Engineer: The target is a helix-turn-helix transcriptional regulator from Paenibacillus: MKSFGERLSYLRNKKGLSQDELAKIFKIGKSTLGMYETNKREPKHEMTARIAEYFDVSMDWLTTGKNEKELKESSYALPEEVILNVIREAEAEFKVDLRDDPVVESAVRDLIKNLAMMKKATQKND

The starting minibinder is: MTAAEKLRIREAYAEGLFRAMRRALDRAVRRDPSPETRQRKRIALTILRRLQDHAMAGFRRELAQ

Computed backbone of the complex, before any changes:
């Protein structure tokens, strides 16, 4: 699946929903949803997050179809040292061990991908 | 695109992720309302918000240059 529209169409069909049904769930027009699925219009960032949440997929997969390459490219905004310090502070505050915690690891991964998408969305590709 | 527009877009992406994660964790709590699941929600959202705040502070500094 090469595009946002193709991934959205895939998710909708996997749940057995028509375009009209999905459009009603997101409270948008059927034509707007059709434009998303044919790549004629991109949803705004808040709508993209709502779609990702509804289908229980990461925003990174939904928007780019990629995962690990963009984690490395976005590390400048959030150095590993800062991530580790925040996690260690949370371990002390909540009195738990968070090393290798899958929920924490997933949260950090999704954030790094979200930062990469922010950077891409606000950069010129000239 | 203006610096203000770039900031608004990044803030919206950050809030979108936070909302999406909160909703997913709320579903997990509804499926398993144990103290452990509720605490995992609190921890994950705390970590996410603190990391987002750090990244956004750096971005605002970048735009001010």
């Amino acid at each position: 699946m090469k595009s946002f529209g193709e991934r959205l169409s895939y998710l909708r069909n996997k749940k057995g929903l028509s375009q009209d049904e999905l459009a009603k769930i997101f409270k948008i027009g059927k034509s707007t949803l059709g434009m998303y699925e044919t790549n004629k219009r991109e949803p705004k960032h808040e709508m993209t997050a709502r779609i990702a949440e509804y289908f229980d997929v990461s925003m990174d997969w939904l928007t780019t179809g990629k995962n690990e390459k963009e984690l490395k490219e976005s590390s400048y905004a959030l150095p590993e040292e800062v991530i580790l310090n925040v996690i260690r502070e949370a371990e002390a505050e909540f009195k738990v061990d968070l090393r290798d915690d899958p929920v924490v690891e997933s949260a950090v991964r999704d954030l790094i991908k979200n930062l990469a998408m922010m950077k891409k969305a606000t950069q010129k590709n000239d | 695109m203006t610096a203000a527009e770039k900031l608004r877009i990044r803030e919206a992406y950050a809030e979108g992720l936070f909302r999406a994660m909160r909703r997913a964790l709320d579903r997990a709590v509804r499926r398993d309302p144990s103290p452990e699941t509720r605490q995992r929600k609190r921890i994950a959202l705390t970590i996410l918000r603190r990391l987002q705040d750090h990244a956004m502070a750096g971005f605002r500094r970048e735009l001010a240059q």

Analyst: All structures and binding outcomes here are computed predictions, not measurements.

Engineer: Binder L51, in helix 2, rests against target L78, I83, V86 and L111. Verdict on L51F?

Analyst: Highly detrimental to predicted binding, so the starting design remains the running best. The mutant cannot be placed reliably on the target. Perhaps a rigid ring is too bulky for this hydrophobic pocket.

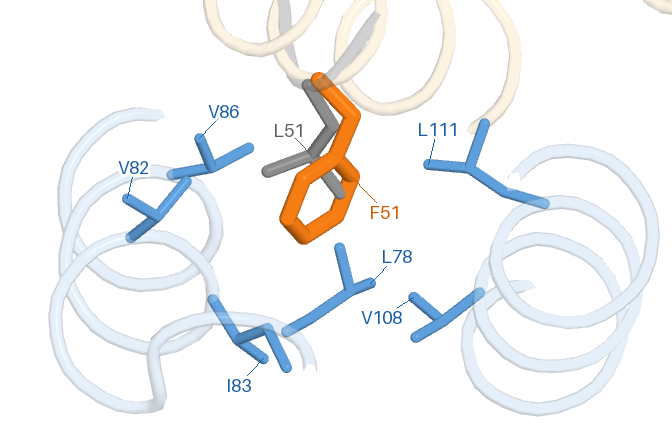
L51F near target L78, I83, V86 and L111, with the old side chain gray, the new one orange and target residues blue. Only one of the repeated predictions is pictured each time, with dashes for its possible hydrogen bonds; the description keeps to bonds found in a majority of the models.

Engineer: Binder M21, in helix 1, touches target A107. Is M21Y a good idea or a bad idea?

Analyst: Good idea: predicted affinity rises, and this becomes the running best. Y21 lies against target A107 and D110, hydrogen bonding to S106, D110 and the backbone of S106 and A107. Binder I43 also reaches target V96. This partly polar patch may prefer a polar side chain to methionine.

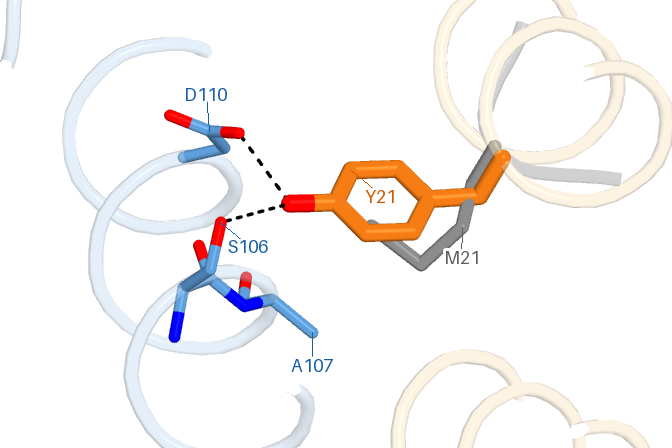
M21Y beside target S106, A107 and D110.

Engineer: Binder Y13, in helix 1, makes a backbone hydrogen bond with target N114 and touches M117, M118 and A121. Tighter or looser after Y13F?

Analyst: Much looser, as modelled. F13 touches the same residues, but the hydrogen bond disappears. Since only the hydroxyl is removed, that group probably helps anchor the ring.

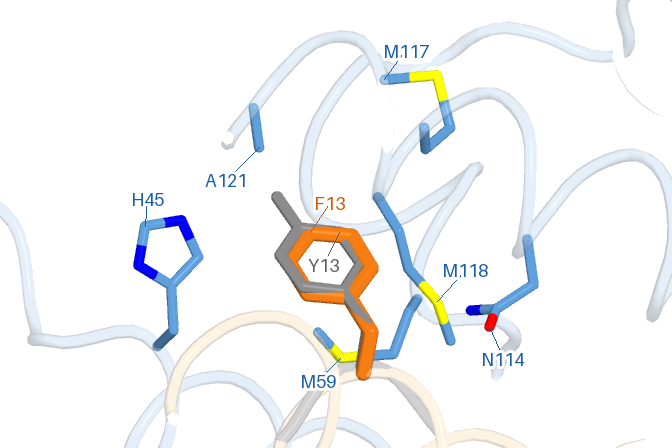
Y13F near target N114, M117, M118 and A121, with the old binder overlaid on the new pose.

Engineer: Binder L48, in helix 2, contacts target L111. Is L48R a gain or a loss, in your view?

Analyst: A predicted loss. R48 touches target A107 and L111 and forms a salt bridge with D110, and other helix 2 residues gain contacts. However, binder K6 and I9 leave target T122, and Y13 loses its hydrogen bond. Accommodating arginine may pull helix 1 out of place.

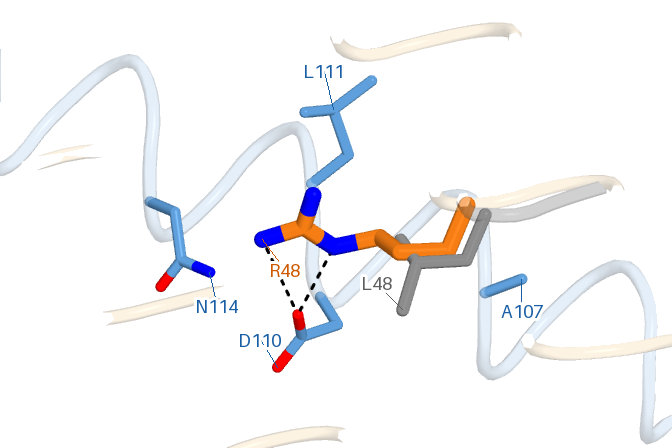
L48R among target A107, D110, L111 and N114.

Engineer: Binder L17, in helix 1, sits against target D110, L111 and N114. Verdict on L17I?

Analyst: Strongly detrimental, by prediction. I17 keeps only N114. Binder Y13 loses its hydrogen bond and its contact with target M117, while Y21 loses a bond to target S106. Branching next to the backbone probably denies isoleucine the reach of leucine.

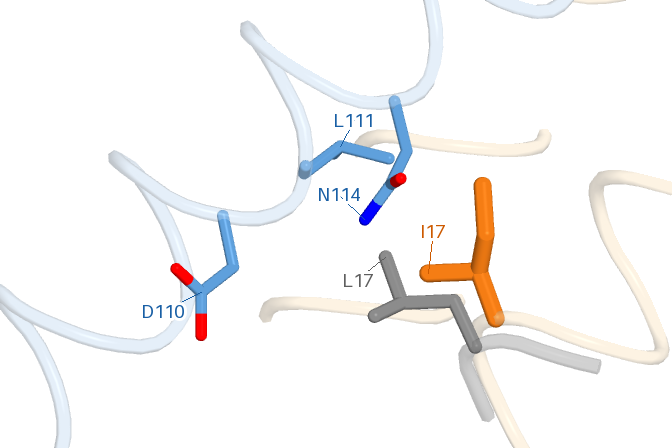
L17I facing target D110, L111 and N114.

Engineer: Binder R10, in helix 1, touches target M118 and T122 and hydrogen bonds to the latter. R10G: good idea or bad?

Analyst: Good idea; computed affinity rises, and the running best now carries M21Y and R10G. G10 only grazes M118, but binder Y13, L51 and F59 gain contacts with target N114, V82 and M118, respectively. Glycine usually destabilizes a helix, yet removing the long arginine may let the surrounding residues settle closer.

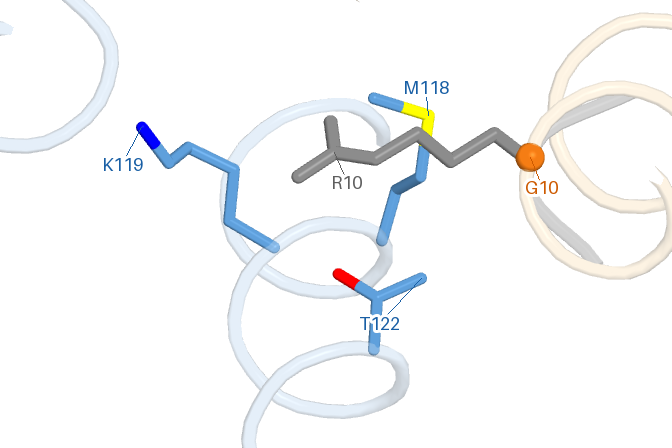
R10G near target M118, K119 and T122.

Engineer: Binder Y13 now lies against target N114, M117, M118 and A121, with its hydrogen bond intact. Tighter or looser after Y13W?

Analyst: Far looser in the prediction. W13 retains just M117 and M118, without the hydrogen bond, and binder L51 loses target V82. The larger ring apparently cannot reproduce tyrosine's fit or bonding.

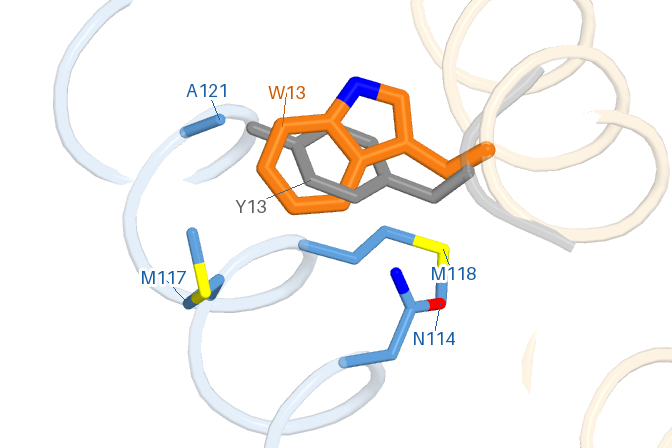
Y13W beside target N114, M117, M118 and A121.

Engineer: Binder L51 is surrounded by target L78, V82, I83, V86 and L111. Would you call L51Y a gain or a loss?

Analyst: A large predicted loss, with no trustworthy bound structure to read contacts from. As with phenylalanine, the ring is probably too big, and burying a hydroxyl could add to the cost.

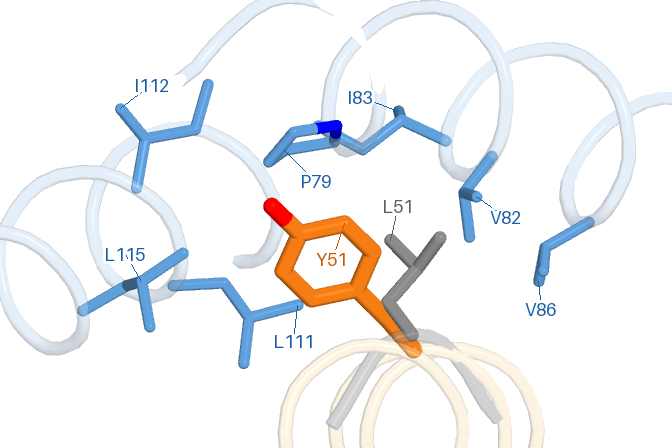
L51Y among target V82, I83, V86, L111 and L115.

Engineer: Binder E62, near the end of helix 2, forms a salt bridge with target K119. Verdict on E62R?

Analyst: Neutral, as computed, so the mutation is not kept. R62 trades the bridge for contact with target Y76, and binder H54 loses target L78. Either the bridge contributes little or the new contact compensates.

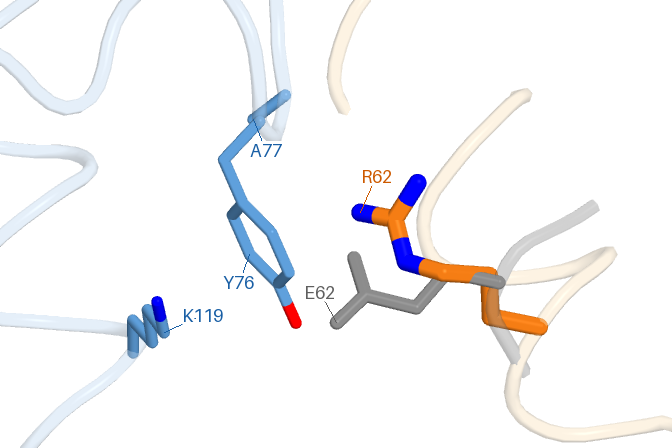
E62R near target Y76, A77 and K119.

Engineer: Back to binder L17, against target D110, L111 and N114. Is L17S a good idea or a bad one?

Analyst: Bad idea; predicted binding drops sharply. S17 touches only N114, adding a hydrogen bond to it. Binder Y13 loses its hold on that residue, and Y21 shifts its backbone bonding from target S106 toward D110 and L111. A small polar group seems unable to replace leucine's hydrophobic bulk.

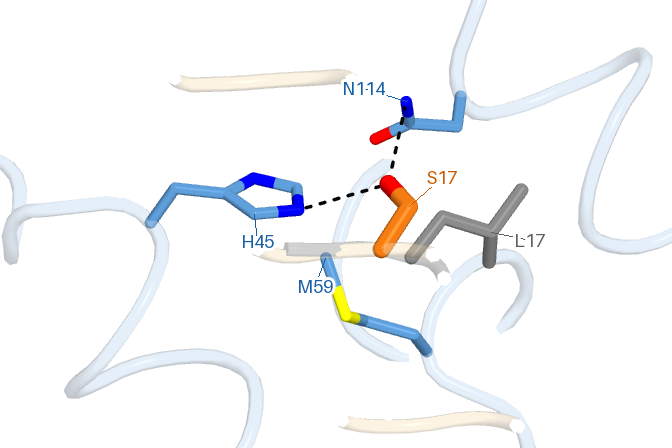
L17S with target H45, M59 and N114, the old binder superimposed on the new pose.

Engineer: Binder I9, in helix 1, leans on target T122. Tighter or looser after I9V?

Analyst: Neither, really, in the prediction, so I9 stays. V9 still reaches T122, though binder L51 loses target V82. Isoleucine's extra carbon appears to matter little here.

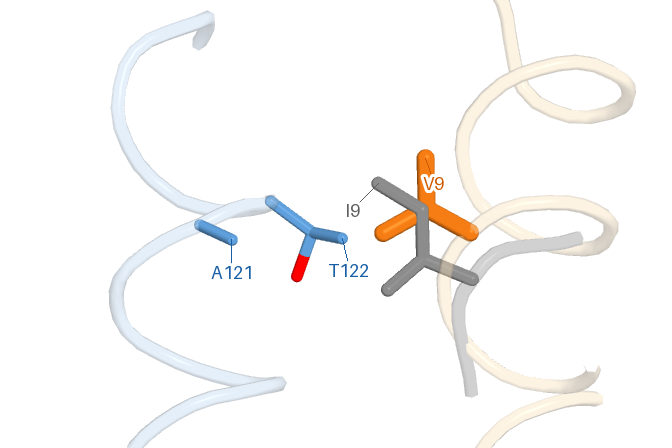
I9V beside target A121 and T122.

Engineer: Binder Q39, in helix 2, just brushes target F94 and V96. Do you see Q39H as a gain or a loss?

Analyst: A loss, as modelled. H39 settles against F94, while binder L51 loses target V82. That contact also vanishes in the neutral I9V round, so the contacts don't explain the drop.

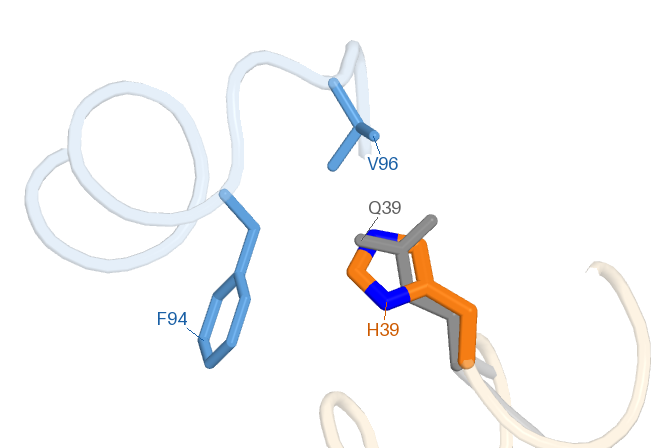
Q39H next to target F94 and V96.

Engineer: Binder K6, in helix 1, touches target T122 and forms a salt bridge with D126. Verdict on K6F?

Analyst: Predicted to be very detrimental. F6 touches target M118 and T122 but cannot pair with D126. Binder I9 loses T122, and Y13 loses both target A121 and its bond to N114. The charge pair may help keep this end of the helix aligned.

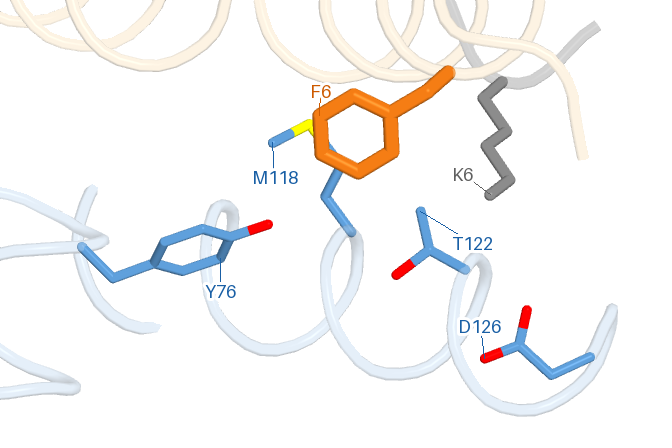
K6F among target Y76, M118, T122 and D126.

Engineer: Binder Q39 again, lightly touching target F94 and V96. Q39M: good idea or bad?

Analyst: Neither, really. Predicted binding holds steady, and Q39 stays. M39 rests on F94, while binder L51 and H54 lose target V82 and L78, respectively. A flexible chain may fit more easily than histidine's ring, but reaching F94 brings no net benefit with either.

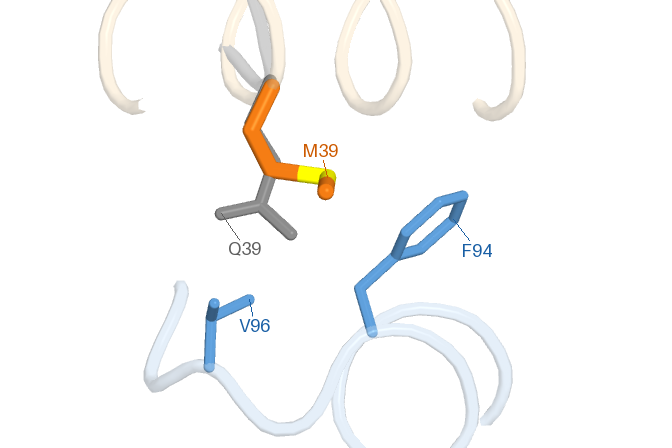
Q39M facing target F94 and V96.

Engineer: Binder Y21 hydrogen bonds with target S106, A107 and D110 and lies against the latter two. Tighter or looser after Y21N?

Analyst: Neither, by prediction, so the running best keeps tyrosine. N21 only skims A107 and D110. Binder E62 gains target Y76, and H54 loses target L78. Tyrosine's hydrogen bonds therefore look dispensable, and its advantage may come from polarity or simply from removing methionine.

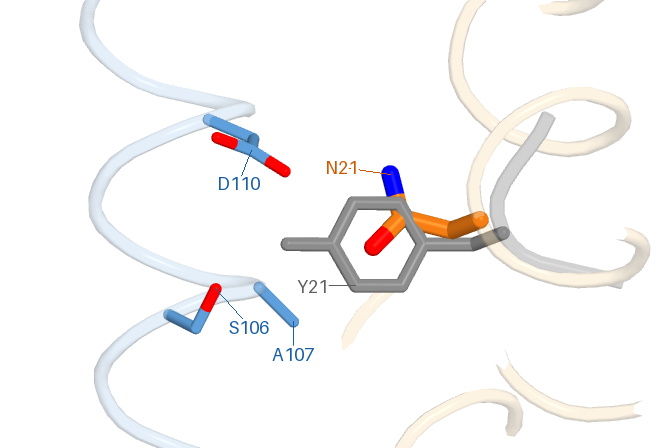
Y21N near target S106, A107 and D110.

Engineer: Binder I47, in helix 2, nestles among target V86, A90 and V104. Is I47M a gain or a loss?

Analyst: A large computed loss. M47 keeps those partners and adds target I87, but binder M1, I43 and L51 lose target N125, V96 and V82, respectively. The longer, more flexible chain may disturb a fit that compact isoleucine supports.

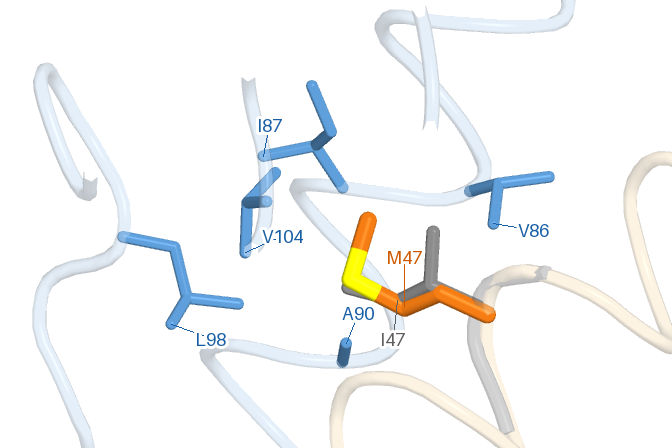
I47M among target V86, I87, A90, L98 and V104.

Engineer: Binder L17 still spans target D110, L111 and N114. Tighter or looser after L17V?

Analyst: Much looser, as predicted. V17 reaches only N114. Binder Y13 loses its hydrogen bond and target M117, and Y21 loses its bond to the backbone of target S106. Like isoleucine and serine, valine gives up D110 and L111, suggesting that leucine's shape supports the neighboring contacts too.

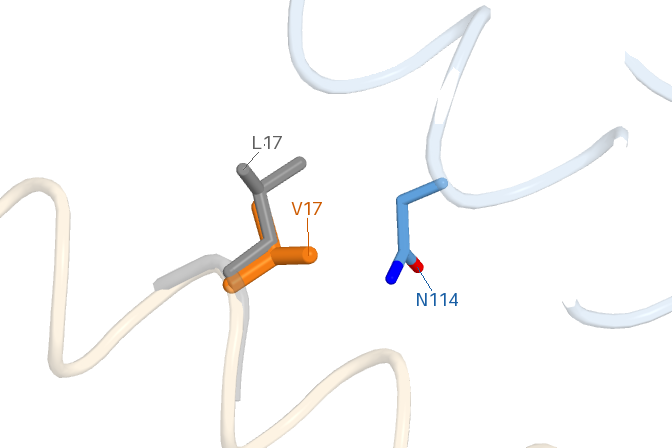
L17V beside target N114, with the old binder laid over the new pose.

Engineer: Which design comes out best overall?

Analyst: The one carrying R10G and M21Y, predicted to be far better than the start, with a confidently modelled interface: MTAAEKLRIGEAYAEGLFRAYRRALDRAVRRDPSPETRQRKRIALTILRRLQDHAMAGFRRELAQ

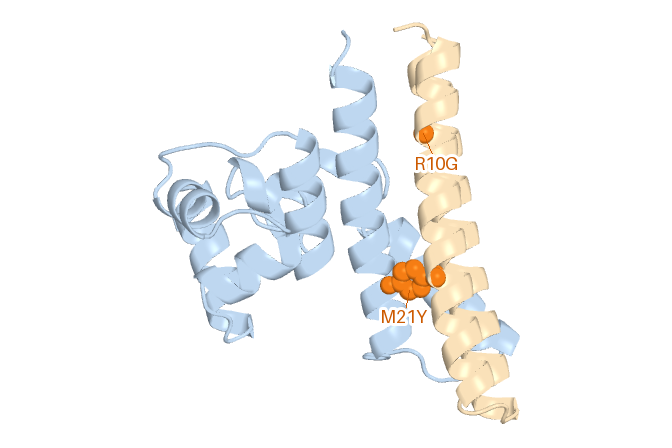
The whole complex, with the target pale blue, the binder pale orange and the R10G and M21Y sites as orange spheres.

Engineer: What does this target want from a binder?

Analyst: The predictions favor closely fitting aliphatic side chains on binder helix 2: L51 among target L78, V82, I83, V86 and L111, and I47 against V86, A90 and V104. On helix 1, they favor L17 reaching target D110 and L111, Y13 hydrogen bonding with N114, and K6 pairing with D126. Glycine is preferred to arginine at binder position 10, and either tyrosine or asparagine serves at 21. Positions 9 and 62 tolerate the mutations tried.

The predictions argue against aromatic rings at binder positions 6 and 51, phenylalanine or tryptophan at 13, small or beta-branched residues at 17, histidine at 39, methionine at 47 and arginine at 48. Several of these add a local contact while disturbing others, so a mutation is best judged across the whole interface.